# Editing a nanobody against a Chitinophagaceae TfoX/Sxy family DNA transformation protein

Target sequence: MGHFDHRLTDARNIGPVIAQKLHEIGIHSLPALAVLTPVKAYIQLAKKSNGIPPPVSHYLYALQGALMNVHWIKLPKRLKQELLNKLEKERAGAKRNLKGKI

Starting nanobody: QVQLQESGGGLEQPGGSLRLSCATSGVDLDDSVMGWYRQAPGKQRELVATFLIPVRTDYADFVEGRFTISRDNAKNTVYLQMNGLRPEDTAVYYCHALVLDDATLRPLDYWGQGTQVTVSS

This is the structural model for those sequences.
């Protein structure tokens, strides 16, 4: 409840730019980000880009680190790989949904 | 469907202990934000403890290290171990789940019925 229940910009790794982008996809708190997941949030952020997608590794790692209260550079290497694997899986699933009705 | 059922409340003396349980169904504890809230008479419901993600728990300042949130995934149950109880801890305690709606990708709140904790003065 304390520090993480406040504004997104109070969270580690989340400055005004990332907070604004999260607000634009309807994410206004760390609990909301946690339940959506960093991977799904990143995918939505990428869809809202105007042709200049946000850096995959930095945004994705920053969001995960915010949930863990860990600097994004210091995320464990295995966790970074798991996030990339989940991102690939979600992108594959999103393409199947767009190609046909599921 | 999501269902949350609290138990373990009761009457205790100051300094005593209680362990609250929240049995869940229809919830994946690893994909949900689980928490405990309380509401004392005449007050608004307030957060006590939460699992933001499986490896991170946060507590309200008034807990002061006296309570511990935990879970048992095999039993689909979340717990609140309450030690050092004080009269001001008297309240109805609610289990809460924030769960993603797969269709809309919107967070949805679910609440249990509550369990009464009373600490005598």
């Amino acid at each position: 409840m304390g520090h993480f229940d406040h504004r997104l910009t109070d969270a580690r790794n989340i400055g005004p730019v990332i907070a604004q982008k999260l607000h634009e996809i309807g994410i206004h708190s760390l609990p909301a980000l946690a339940v959506l997941t960093p991977v799904k949030a990143y995918i939505q952020l990428a869809k809202k880009s105007n042709g200049i997608p946000p850096p995959v590794s930095h945004y994705l790692y920053a969001l995960q680190g915010a949930l863990m209260n860990v600097h994004w550079i210091k995320l464990p290497k295995r966790l970074k790989q798991e996030l990339l694997n989940k991102l690939e899986k979600e992108r594959a699933g999103a393409k199947r949904n767009l190609k046909g009705k599921i | 469907q999501v269902q949350l059922q609290e138990s373990g409340g009761g009457l205790e003396q100051p300094g005593g202990s209680l362990r609250l349980s929240c049995a869940t169904s229809g919830v994946d504890l690893d994909d949900s934000v689980m928490g405990w809230y309380r509401q004392a008479p005449g007050k608004q419901r307030e957060l006590v403890a939460t699992f933001l993600i499986p490896v991170r728990t946060d507590y309200a300042d008034f807990v002061e290290g006296r309570f511990t949130i935990s879970r048992d995934n095999a039993k689909n149950t979340v717990y609140l171990q309450m030690n050092g109880l004080r009269p001001e801890d008297t309240a109805v305690y609610y289990c809460h789940a924030l769960v993603l709606d797969d269709a809309t990708l919107r967070p949805l709140d679910y609440w249990g019925q509550g369990t009464q904790v009373t600490v005598s003065s």

The site is largely helical and hydrophobic. The nanobody's CDR2 loop covers target F4, L30, P31, A34 and A66 to M68, CDR3 meets target P31, A32, V35 and L36, and CDR1 touches target P31.

Numbering is sequential along each chain, with no antibody scheme, and residues belong to the nanobody unless marked as the target's. All structures and binding outcomes here are computer predictions, not measurements. Each candidate is made from and compared with the template, the best design so far, which changes only when a candidate beats it.

## D31G + L98T

Problem: D31 in CDR1 grazes target V35, and L98 in CDR3 rests on target P31 and V35. Would you expect these edits to destabilise the complex?

Solution: No, predicted stability stays about the same. Both positions keep their partners, while a shifted pose adds hydrogen bonds to target D5 and H6 but separates L52 from target A34. Gains and losses may cancel.

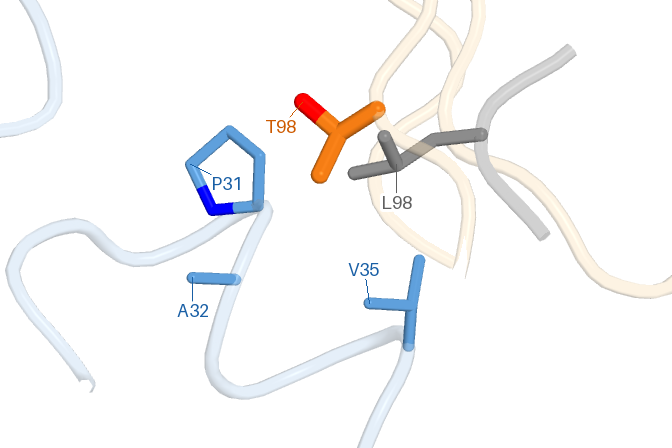
L98T beside target P31, A32 and V35, with the old side chain gray, the new one orange and target residues blue. Dashes in these pictures mark polar contacts in a single prediction; the text counts only contacts that most of the models share.

## L52V + R56Y

Problem: In CDR2, L52 contacts target F4, L30, P31, A34 and L67, while R56 hydrogen-bonds to the backbone of target A66 and L67. Would this candidate outcompete the template?

Solution: No, it is predicted to lose badly. No reliable pose emerges. Valine may underfill the hydrophobic patch, and tyrosine may fail to replace arginine's hydrogen bonds.

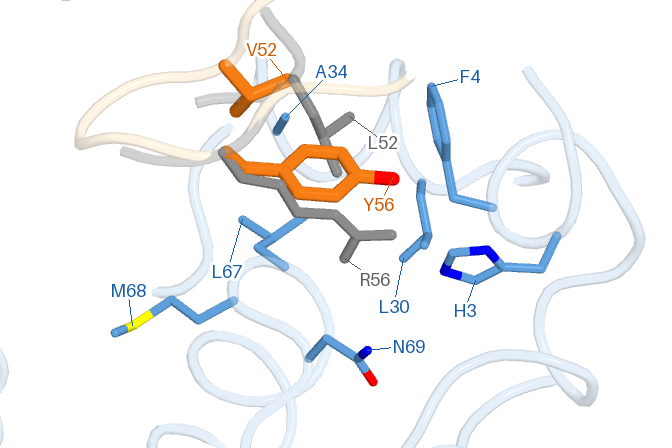
L52V + R56Y overlaid on the template's pose, near target F4, L30, A34, L67 and M68.

## V33I + L98I

Problem: V33 in CDR1 and L98 both touch target P31, with L98 also reaching target V35. Would two isoleucines strengthen the grip?

Solution: No, the predicted grip is far weaker. The nanobody cannot be placed with confidence. Both edits preserve hydrophobicity, so side-chain shape probably matters here.

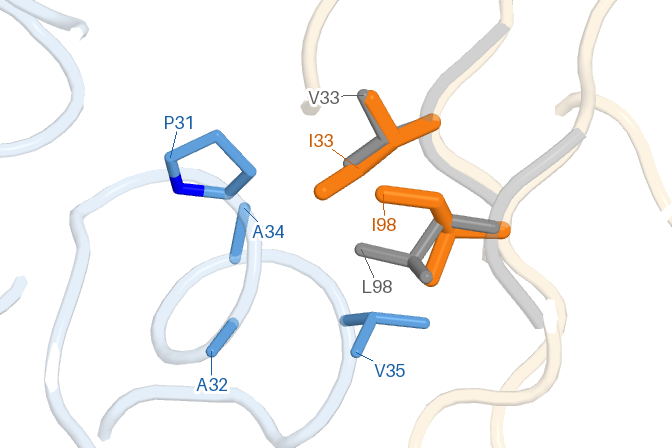
V33I + L98I overlaid on the template's pose, near target P31, A32, A34 and V35.

## D28S + V99A

Problem: D28 in CDR1 has no lasting target contact, and V99 in CDR3 only brushes target V35. Would these edits destabilise the complex?

Solution: Yes, it is predicted to be greatly destabilised. There is no dependable pose, and the old contacts do not explain the loss.

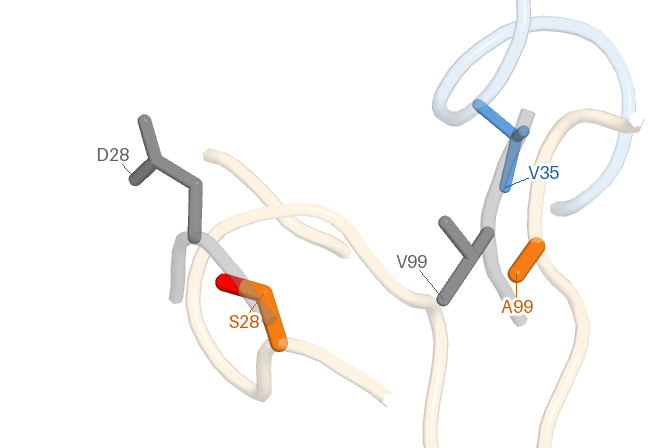
D28S + V99A, shown with target V35.

## D31V + R56M

Problem: D31 skims target V35, while R56 engages target A66, L67 and M68. Would swapping both charges for hydrophobic groups outcompete the template?

Solution: Plausibly not; they are predicted to be evenly matched. In a different pose, V31 meets target R78 and M56 meets target V70 and K74, perhaps offsetting arginine's lost bonds.

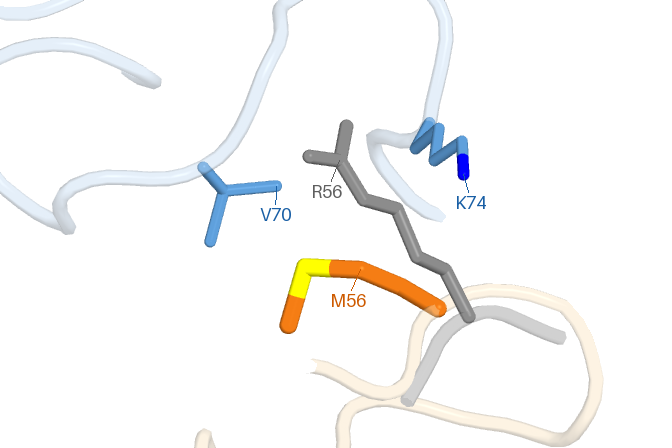
R56M near target V70 and K74, with the template overlaid on the new pose.

## R56W + L100M

Problem: R56 bonds to the backbone of target A66 and L67, and L100 in CDR3 lies against target V35 and L36. Would these edits tighten the grip?

Solution: No, modelled binding weakens sharply. No convincing pose is found. Rigid tryptophan may fit poorly where flexible arginine reaches the backbone, though methionine could also contribute.

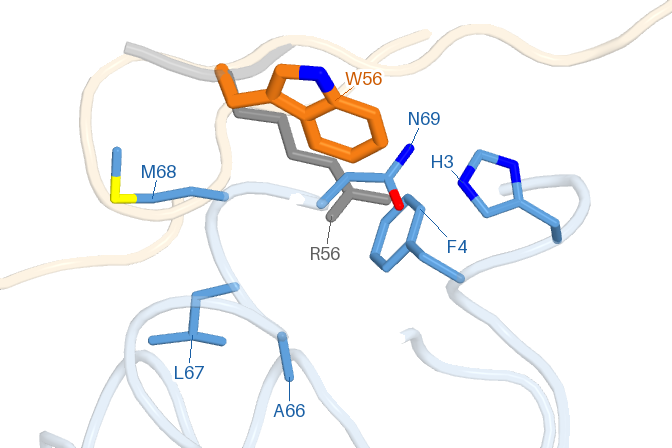
R56W overlaid on the template's pose, near target H3, F4 and A66 to N69.

## D58L + L98V

Problem: D58 in CDR2 leans on target F4, and L98 on target P31 and V35. Would you expect these edits to destabilise the complex?

Solution: No, it is predicted to be stabilised, and this candidate becomes the template. V98 keeps both partners, while L58 grazes target L30. The pose shifts: V33 gains target A34, V55 replaces I53 against target L67 and M68, and R56 loses its bond to target A66. Removing a charge beside hydrophobic surface may help, but neither edit is tested alone.

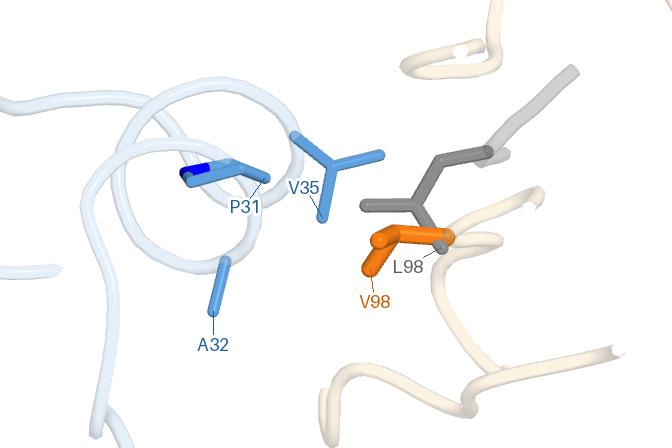
L98V beside target P31, A32 and V35.

## V98Y + L105I

Problem: V98 sits on target P31 and V35, while L105 in CDR3 just reaches target L36 and Q44. Would this candidate outcompete the template?

Solution: Yes, by a wide predicted margin, and both edits are carried forward. Y98 additionally covers target A32, while I105 contacts target K40 and makes a backbone hydrogen bond to target Q44. I53 retakes V55's contacts, and R56 regains target A66. The broad ring and a better-seated loop may both contribute.

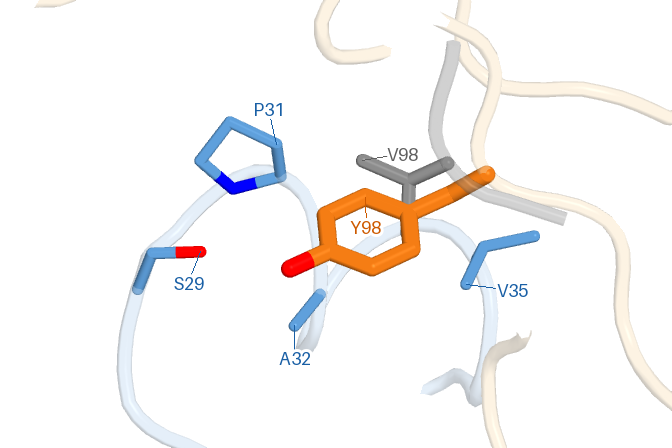
V98Y beside target S29, P31, A32 and V35.

## T50I + Y98V

Problem: T50 in CDR2 lightly touches target P31, and Y98 spans target P31, A32 and V35. Would these edits strengthen the grip?

Solution: No, computed binding is much weaker. I50 settles against target P31, but V98 gives up target A32. V33 also loses target A34, L100 loses target K40, and I105 loses its bond to target Q44. The ring may help position its neighbours, or I50 may displace them.

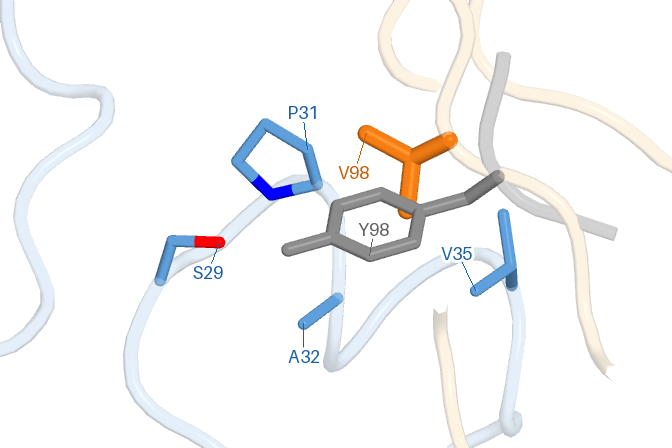
Y98V beside target S29, P31, A32 and V35.

## I105V + R106F

Problem: I105 engages target K40 and Q44, and its neighbour R106 brushes target I25. Would these edits destabilise the complex?

Solution: Yes, predicted stability falls steeply. V105 keeps both interactions, F106 finds no steady partner, and R45 gains target M1. These contacts leave the loss unexplained, though trading a charge for an unpartnered aromatic ring may be costly.

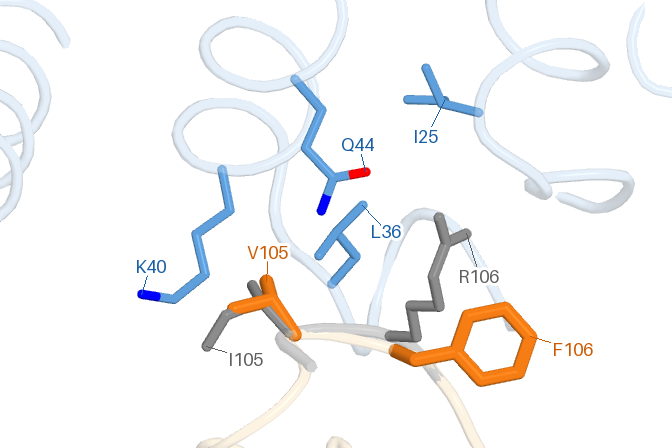
I105V + R106F with target I25, L36, K40 and Q44.

## R56N + Y98S

Problem: R56 bonds to the backbone of target A66 and L67 and lies along target M68 and N69. Y98 covers target P31, A32 and V35. Would smaller polar residues outcompete the template?

Solution: No, the candidate is expected to lose. N56 retains only target L67 and M68, and S98 misses target A32, although V55 gains target M68. Shorter reach is a likely cause.

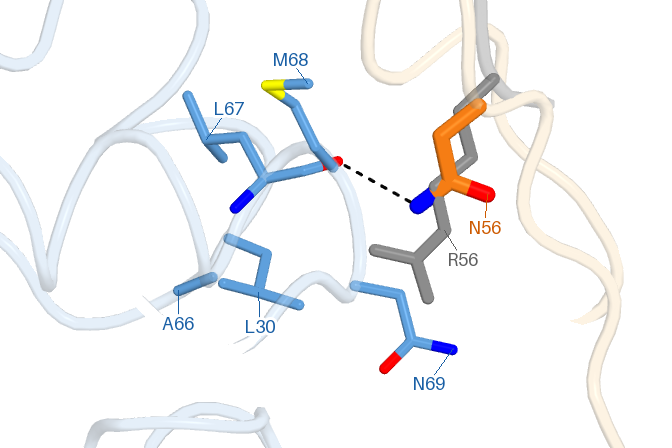
R56N beside target L30 and A66 to N69.

## T50S + L58F

Problem: T50 and L58 make glancing contact with target P31 and L30, respectively. Would these edits firm up the grip?

Solution: No, the predicted grip loosens greatly. S50 still grazes target P31, but F58 has no stable contact and L52 loses target L67. The bulky ring or the missing threonine methyl may unsettle CDR2.

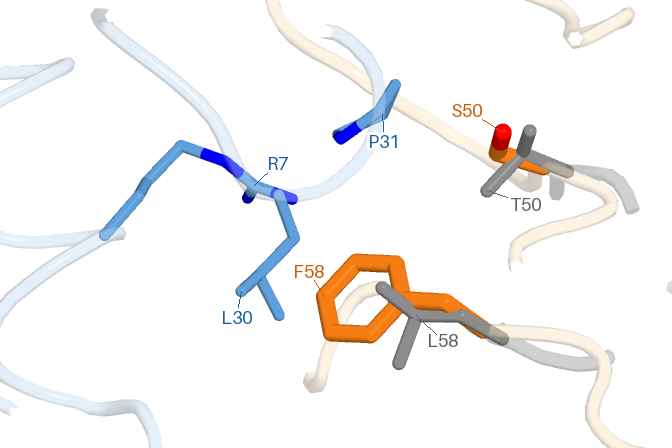
T50S + L58F with target R7, L30 and P31.

## Y98L + I105L

Problem: Y98 rests on target P31, A32 and V35, and I105 holds target K40 and Q44. Would restoring the original leucines destabilise the complex?

Solution: Yes, the modelled complex is less stable. L98 loses target A32, and L105 keeps target K40 but loses the bond to target Q44. Since that bond uses backbone, isoleucine may act by shaping the loop; valine, also beta-branched, preserves it too.

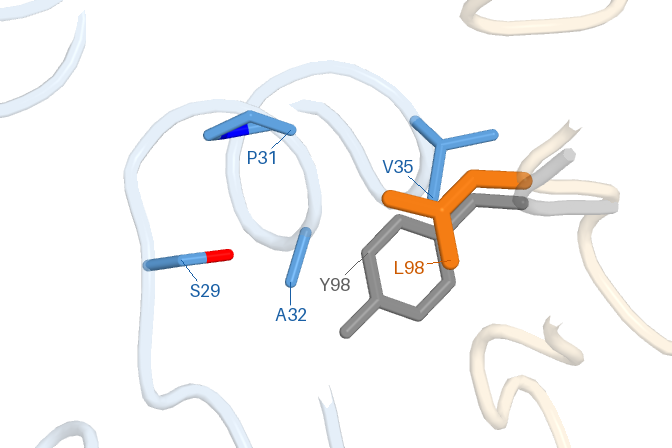
Y98L beside target S29, P31, A32 and V35.

## I53Y + L100N

Problem: I53 in CDR2 nestles against target L67 and M68, and L100 against target L36 and K40. Would this candidate outcompete the template?

Solution: No, it is predicted to fall far behind. Y53 has no lasting partner, L52 loses target L67, and I105 loses target K40. N100 touches target V35 and bonds to its backbone, and T50 gains target P31, but these gains apparently cannot replace the lost hydrophobic packing.

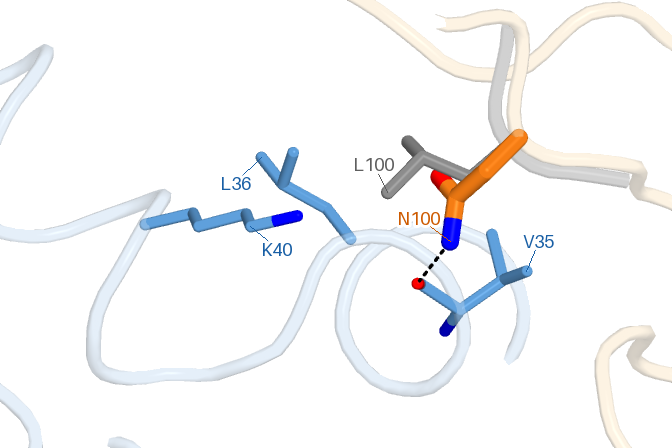
L100N beside target V35, L36 and K40.

## I53S + L100V

Problem: The template's I53 touches target L67 and M68, and its L100 touches target L36 and K40. Would smaller side chains strengthen the grip?

Solution: No, predicted binding is far weaker. No trustworthy pose remains. Shortening both probably removes hydrophobic contact from two loops at once.

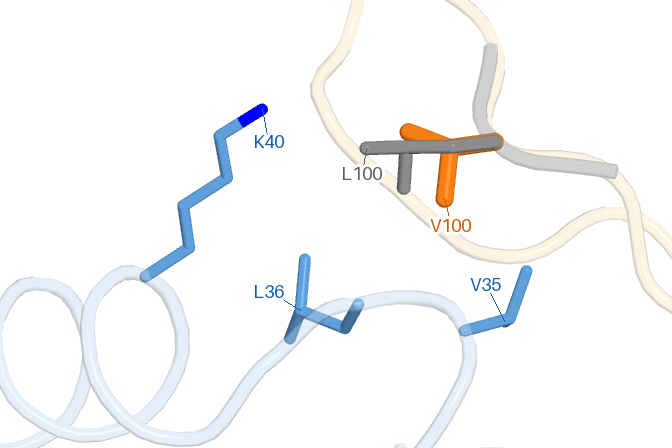
L100V overlaid on the template's pose, near target V35, L36 and K40.

## L52I + D102S

Problem: L52 fits among target L30, P31, A34 and L67, while D102 in CDR3 has no consistent contact. Would these edits destabilise the complex?

Solution: Yes, computed stability drops. I52 retains only target P31, which T50 now also contacts, and S102 stays unengaged. Isoleucine's earlier branch probably suits this patch less well, though an effect of D102S cannot be excluded.

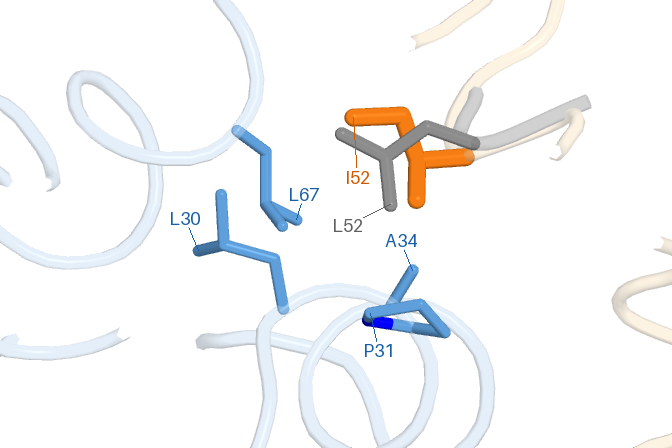
L52I beside target L30, P31, A34 and L67.

## The resulting design

The best design comes from the V98Y + L105I candidate. It differs from the start by D58L + L98Y + L105I and is predicted to bind far better.

Final sequence: QVQLQESGGGLEQPGGSLRLSCATSGVDLDDSVMGWYRQAPGKQRELVATFLIPVRTLYADFVEGRFTISRDNAKNTVYLQMNGLRPEDTAVYYCHAYVLDDATIRPLDYWGQGTQVTVSS

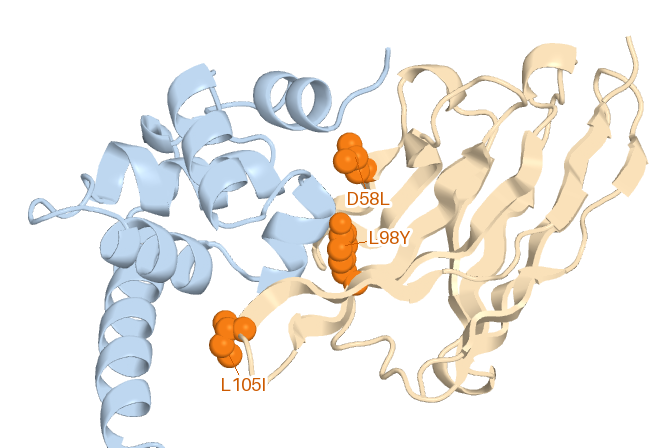
The final complex, with the target pale blue, the nanobody pale orange and the D58L + L98Y + L105I side chains as orange spheres.

The predictions favor closely fitted hydrophobic side chains supported by backbone hydrogen bonds. In CDR1 and CDR2, that means compact V33 on target P31, A34 and V35, leucine at 52 between target L30 and L67, and aliphatic I53 on target L67 and M68. Long R56 donates hydrogen bonds to the backbone of target A66 and L67, with leucine at 58 on the margin.

In CDR3, they favor aromatic Y98 across target P31, A32 and V35, hydrophobic L100 on target L36 and K40, beta-branched I105 beside target K40 and Q44, and P107 against target I27, A32 and V35.

Because the edits come in pairs, individual preferences remain inferences. The predictions argue against beta-branching at 52, aromatic rings at 53, 56, 58 or 106, and shrinking I53, Y98 or L100. Even conservative swaps, or edits to residues that hardly meet the target, can carry a large predicted cost.